Fitting a helical minibinder to UPF0201 protein EYP68_01055

The site on UPF0201 protein EYP68_01055, from a Thermoproteota archaeon, poses a problem of mixed chemistry. Much of it is loop, where nonpolar proline and leucine side chains lie among charged glutamates and exposed backbone groups. A binder has to cover the nonpolar parts while replacing the hydrogen bonds that any buried polar groups made with water.

Target sequence: MSEDRFEVEVETPLYPTESKDAVIRAILNIVPAEIEEIKMIEGNPPLLLLKKRGHEALMKIHHLLRRERILDTARDMLIFSMKRSGMMTLLLHKQAAYLGELRLCTSEEESPLGAIKVRLTFKGDVSLFLDWLTPKTVSGRVQKEVKISELIESKISEGYS

Starting minibinder, 88 residues: GYTPADRAELRAVVAEVQALARELGIELEVPADDDDDPDVFVAIFFEFNKRLGELSGRRRVALRQSRRVNRINRRFAAVLARHEARRR

Modelled complex:
């Protein structure tokens, strides 16, 4: 119940000339799951969709953002997407994801055969969530990093009354 | 079966694939001038996408080239969708 504060949704097209197994591998390199959790939505082209709850679903992204040293860029993308569409979104290069690299795109067209779209939802203080996932850096060093326990224990936003 | 219009579209898409492959340094089989077998065109397109996926994962492809790949794949997918619908 409380673990549903975190939600991640991963979506990418599956072109008829792509290997389904390869595109599934690209997804699972970003958000680990059982293969059976990935659903296909009919369309032209069809879409592969994965929806997971809990902070554990974000731990590989948390690691990859640090390994690839893209925390500031990812933070900017999440803030921009939230302001523009109301949803924290990252666009990822699909073929790089197949190789295990988390490579950010500024538009879907940058990724041949479509991008991987990752939508993030957190119930509560979004600033605190961003400070956990994508902390600000100075000269490439994280200055203050929110611990996951602080985020989990944080209050869900409530209005005044 | 593919209609004459869909066969023509497949041929046009493969011609664009061949041009883009040359630009990217990807070697593909060239169909004979009189080859009208849709399965040959489909096989070339599958090989191109496989080789392109491998290339673009390792290094950046120019934005204009990526847009061409994505446009070409949407055209190809449209032909396959019409063909699939027609098989009933």

All structures and binding effects here are computed predictions, not experimental findings. The starting binder meets the target with helices 2 and 3. Each trial makes substitutions in the working design, meaning the best design so far, and is compared with it. Substitutions always refer to binder residues.

Trial 1. For F76N/L80V, predicted affinity goes up. On helix 3, F76 rests against target T17, whereas the smaller N76 only grazes target P16 and T17. V80 keeps the contact that L80 made with target P16. On helix 2, binder F46 now reaches target E18 and S19, and binder N49 trades packing against target T17 for a hydrogen bond to its backbone. Less bulk may let this loop settle closer to helix 2, though neither substitution can be credited alone. Both enter the working design.

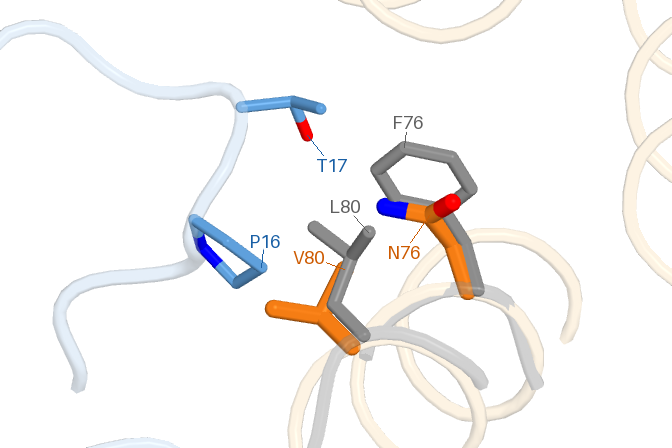
F76N/L80V beside target P16 and T17, with old side chains gray, new ones orange and target residues blue. Here and below, any dashes link polar atoms that lie close in one sampled model; the description keeps to bonds found in a majority of the models.

Trial 2. G53D/R58I/N76F/A78V is predicted to be far worse. The original residues only brush the target, G53 at target Q95 and R58 at target L99 and R103. The variant has no reliable modelled placement, so its new contacts are unknown. Aspartate may crowd the space beside position 53, and N76F reverses part of trial 1. The working design stays.

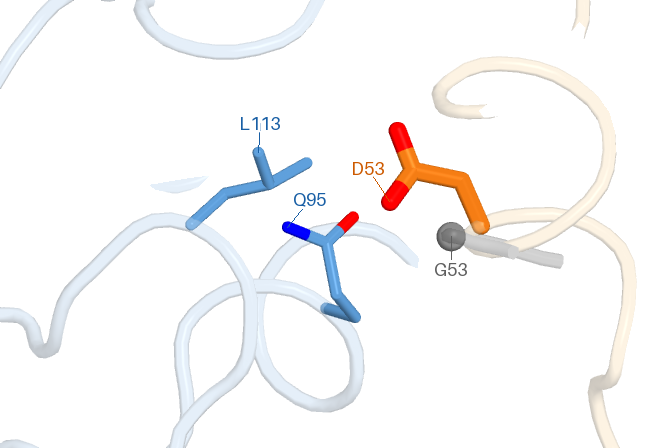
G53D near target Q95 and L113, with the variant laid onto the earlier design's pose.

Trial 3. Carrying V30I/A81N, the binder is predicted to bind worse than the working design. Loop position 30 makes no lasting target contact with either side chain. On helix 3, N81 packs against target N44, which alanine hardly reached, while binder S66 loses a hydrogen bond to the backbone of target E110. That loss may outweigh the added contact, and the pair is dropped.

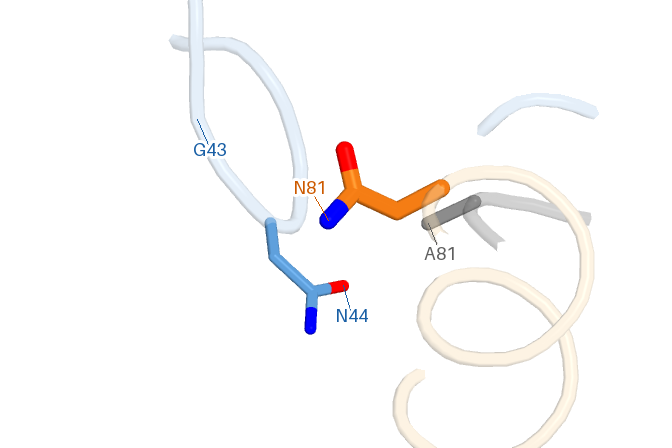
A81N beside target G43 and N44.

Trial 4. The N49G/L63F/N70Q/R74K variant looks, in the prediction, like a far worse binder than the working design. Binder N49 hydrogen-bonds to target T17, and binder N70 to target E109 and the backbone of target S111 and L113. Binder L63 and R74 also meet target E109, the latter through a salt bridge. No dependable complex emerges, plausibly because glycine removes one amide and glutamine pushes the other out of register. Nothing is kept.

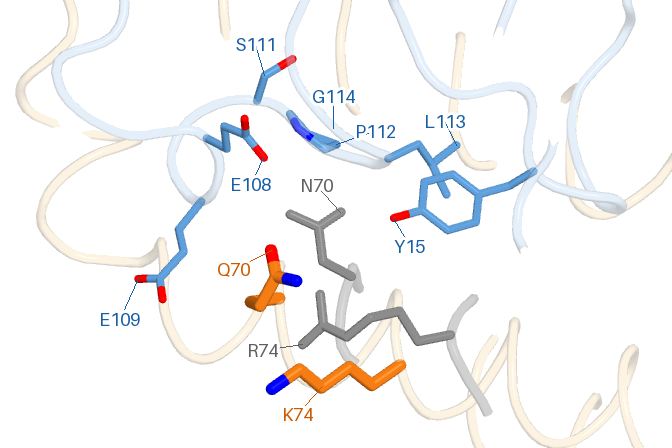
N70Q/R74K among target Y15, E109 and S111 to G114.

Trial 5. For S56H/L63F/N70F/A78H, predicted affinity falls sharply. Rings replace S56 beside target P112, L63 against target E109 and E110, N70 at the target backbone, and A78 near target N44. The variant cannot be placed with confidence. Phenylalanine cannot supply the side-chain hydrogen bonds of N70, a likely cost, although bulk at the other positions may also matter. The set is rejected.

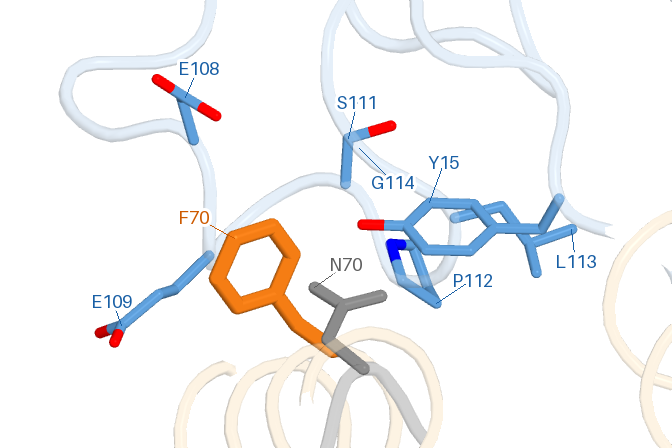
N70F among target Y15, E109 and S111 to G114.

Trial 6. On G53L/S56Q, the computed call is far worse. These small helix 2 residues sit about a turn apart, with G53 near target Q95 and S56 against target P112, while the pairing of S56 with target R103 involves a backbone hydrogen bond. The variant's binding geometry is uncertain, but enlarging both residues may hold the helix off the surface. Neither substitution is retained.

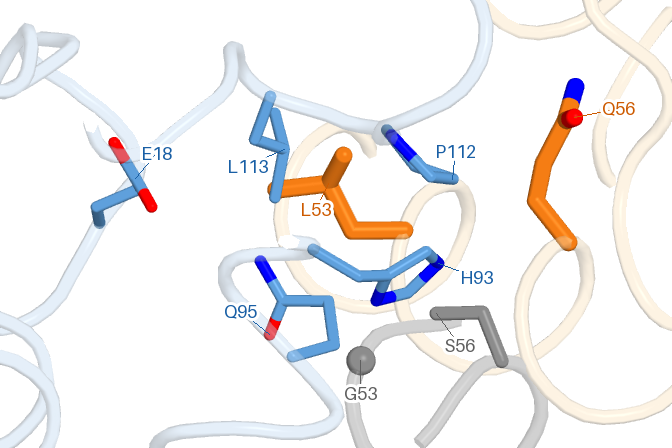
G53L/S56Q near target H93, Q95, P112 and L113, with the variant overlaid on the earlier design's pose.

Trial 7. With G53Q/S66Y/V69L/V80Y, the binder is expected to bind far worse than the working design. Binder S66 hydrogen-bonds to the backbone of target E109 and E110, while binder V69 and V80 cover target L113 and P16, respectively. Every replacement is larger, and no convincing bound arrangement results, which suggests crowding. Tyrosine keeps a hydroxyl but holds it much farther out than serine does. The working design is unchanged.

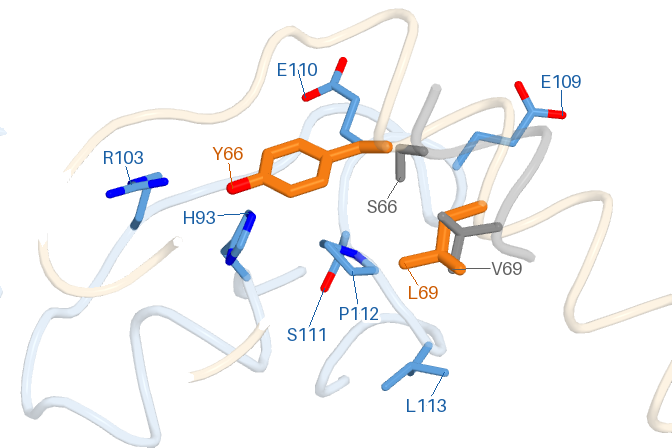
S66Y/V69L with target H93, R103 and E109 to L113.

Trial 8. The R59H/L63M variant is modelled as a far worse binder than the working design. Loop residue R59 skims target R103, while H59 has no steady partner. L63 lies against target E109 and E110, but M63 lies against target R103, and binder S56 loses its backbone hydrogen bond with that arginine. A new salt bridge from binder R58 to target E101 and a hydrogen bond from binder N70 to the target G114 backbone apparently do not compensate. The pair is discarded.

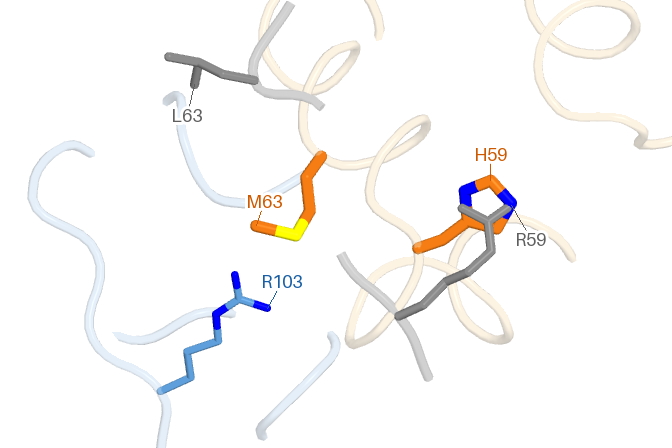
R59H/L63M near target R103, with the old binder laid onto the new pose.

Trial 9. For F45L/F46I/N73D/R74E, computed affinity is down by a wide margin. The two phenylalanines cover the target loop from T17 to S19, binder N73 hydrogen-bonds to target T17, and binder R74 pairs with target E109. Without a trustworthy model of the new complex, the likely causes are lost aromatic surface and added negative charge near target glutamates. None of these substitutions advances.

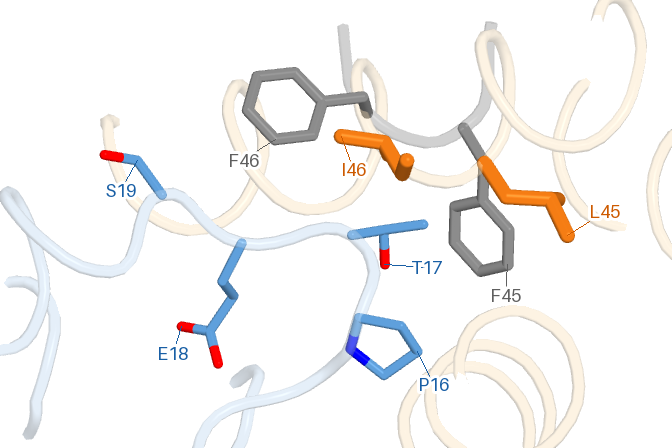
F45L/F46I beside target P16 to S19, with the variant laid onto the earlier design's pose.

Trial 10. R58N/N70R draws a prediction of much weaker binding. R58 is only a marginal contact, so suspicion falls mainly on the loss of N70. Arginine can donate hydrogen bonds too, but it is probably too long to reach the backbone of target S111 and L113 in the same way. The variant finds no well-defined position on the target and is set aside.

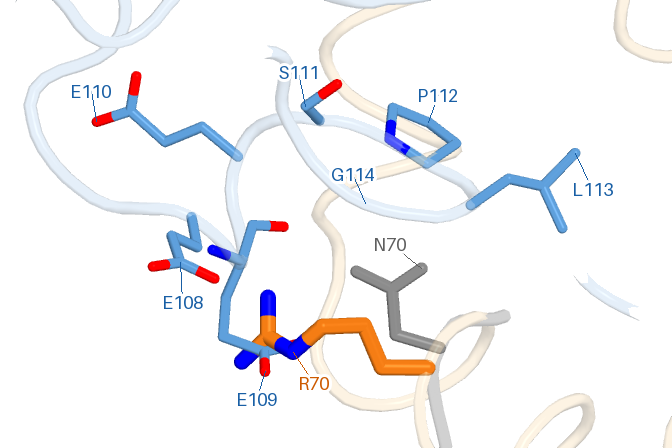
N70R beside target E108 to G114, with the variant overlaid on the earlier design's pose.

Trial 11. Carrying F45N/V69I/N70D/R74V, the binder is predicted to bind far worse than the working design. F45 and V69 pack against target T17 and L113, respectively, and the new contacts cannot be read reliably. Aspartate matches the size of N70 but lacks its donor group and brings negative charge toward target E109, just as R74V removes the salt bridge there. Matching shape alone seems insufficient. The working design stands.

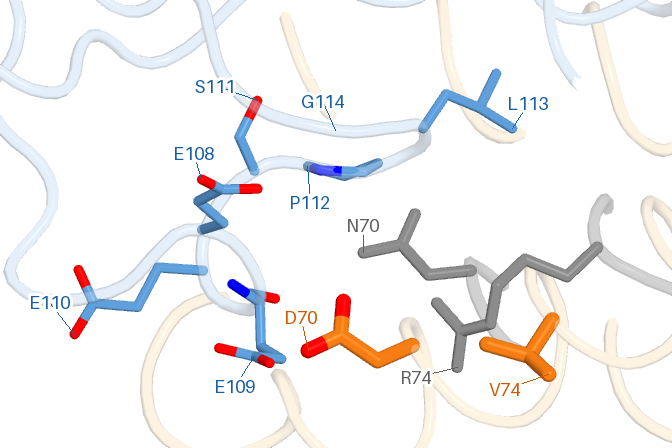
N70D/R74V beside target E108 to G114.

Trial 12. The F46A/S56D variant looks like a far weaker binder than the working design in the model. F46 spans target T17, E18 and S19, whereas A46 scarcely reaches T17. D56 keeps the serine's contacts and adds packing and a hydrogen bond with target H93. However, binder N49 loses its bond to the target T17 backbone, and binder V69 leaves target L113. The losses appear to outweigh the gain, and neither substitution is kept.

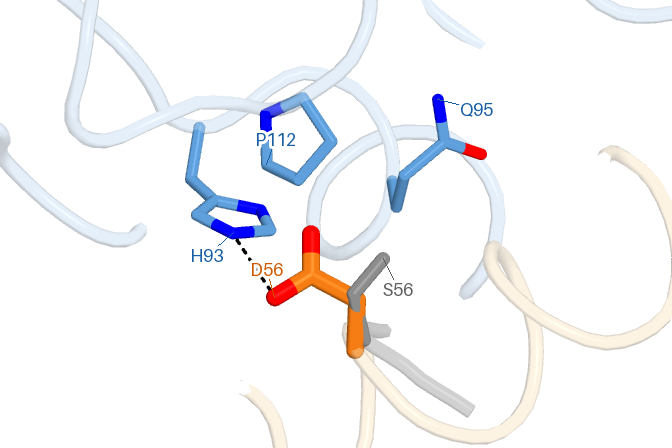
S56D with target H93, Q95 and P112.

Trial 13. For L52F/R58K/R67M/A77P, expected affinity drops steeply. F52 still meets target P112, M67 still meets target E109, and position 58 stays peripheral. A77 sits against target P16, but P77 only grazes it and target N44. The contacts that binder F46 and N49 gained in trial 1 also disappear. Proline lacks a backbone NH and may distort helix 3, though its effect is not isolated. The variant is dropped.

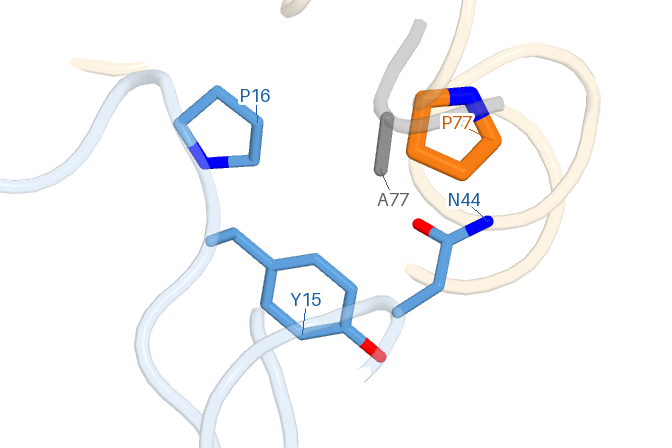
A77P near target Y15, P16 and N44.

Trial 14. On N49Q/G53N/R59K/N76R, the predicted verdict is far worse. G53, R59 and N76 touch the target only lightly, but N49 hydrogen-bonds to both the side chain and backbone of target T17 and rests on target L113. The variant's placement is unresolved. An extra methylene at position 49 could spoil that geometry, and larger residues at 53 and 76 could add crowding. Nothing carries forward.

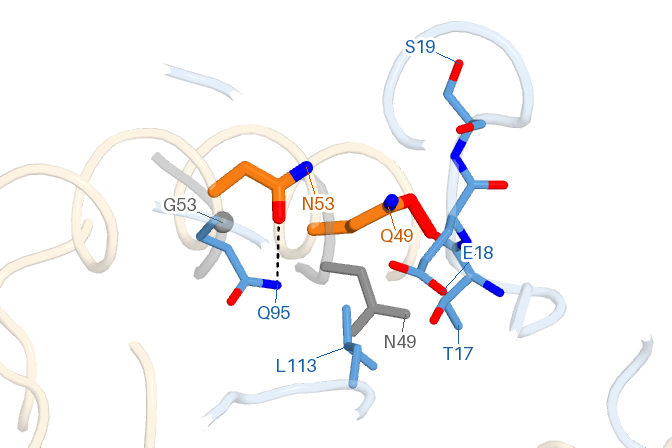
N49Q/G53N with target T17, E18, S19, Q95 and L113.

Trial 15. With R58Q/L63K/A77E/V80A, the binder is computed to bind far worse than the working design. Binder A77 and V80 both cover target P16, and a charged glutamate and a shortened side chain probably suit that nonpolar ring poorly. Lysine at 63 might seem a match for target E109 and E110, but there is no credible bound structure to show such a pairing. The working design is retained.

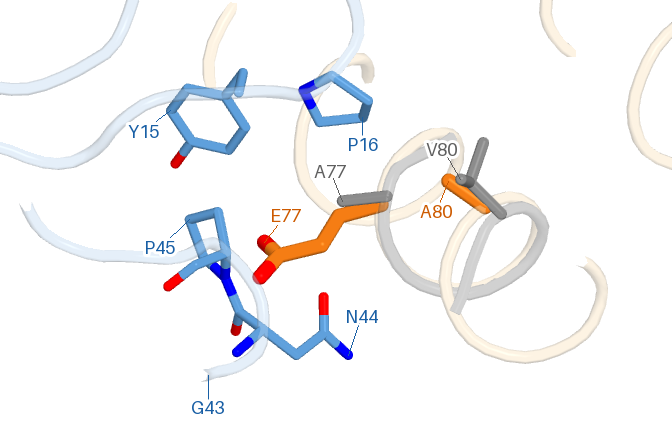
A77E/V80A near target Y15, P16 and G43 to P45, with the variant laid onto the earlier design's pose.

Trial 16. The A12R/F45H/G53S/A81N variant is predicted to be a better binder than the working design. S53 packs against target Q95, which glycine hardly touched, and H45 keeps a ring against target T17. N81 reaches target N44, while position 12 on helix 1 has no steady target contact before or after. Binder V69 gains target P112, and binder N70 gains a hydrogen bond to the target G114 backbone. Serine may fill a space too tight for the larger residues tried at 53, but no single substitution can take the credit. A81N also appears in the losing trial 3, so its own value is unclear. All four are kept.

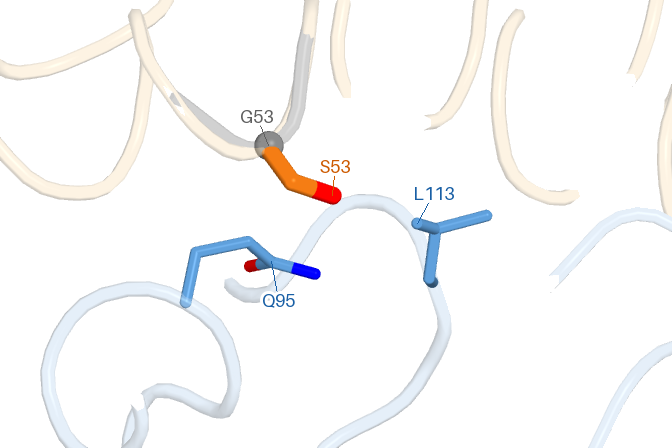
G53S beside target Q95 and L113.

The best design overall comes from trial 16 and carries A12R/F45H/G53S/F76N/L80V/A81N. It is predicted to bind far better than the starting design, and its interface is modelled with confidence.

Final sequence: GYTPADRAELRRVVAEVQALARELGIELEVPADDDDDPDVFVAIHFEFNKRLSELSGRRRVALRQSRRVNRINRRNAAVVNRHEARRR

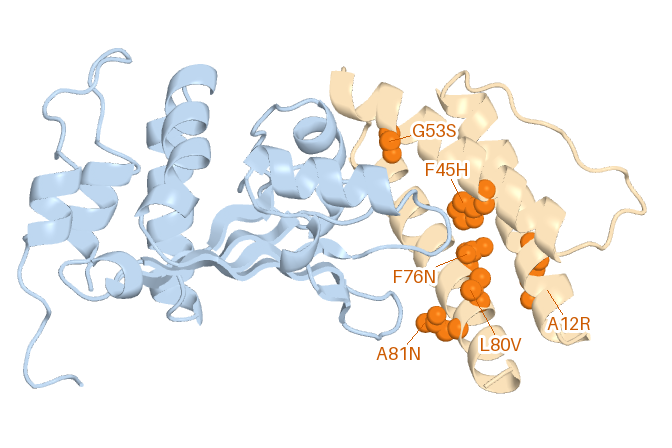
The final complex, with the target pale blue, the binder pale orange and side chains that differ from the start as orange spheres.

The predictions favor short polar side chains that hydrogen-bond to the target's loops and exposed backbone. In the final design, binder N49 and N73 hold target T17, binder S66 meets the backbone of target E109 and E110, and binder N70 meets that of target S111 and G114. Packing surrounds these bonds. Rings at binder positions 45 and 46 lie over target T17, and binder L63 lies against target E109 and E110. Compact nonpolar residues cover the prolines, with binder V69 on target P112 and L113, and binder A77 and V80 on target P16. Serines at binder positions 53 and 56 fit against target Q95.

The predictions disfavor variants that replace binder N49 or N70, strip the ring from 46, put bulky residues at 53, 56 or 66, place proline at 77, or bring acidic side chains toward target E109. Because every trial combines substitutions, these preferences are inferences. They point toward keeping the hydrogen-bonding residues intact and adjusting the fit around them.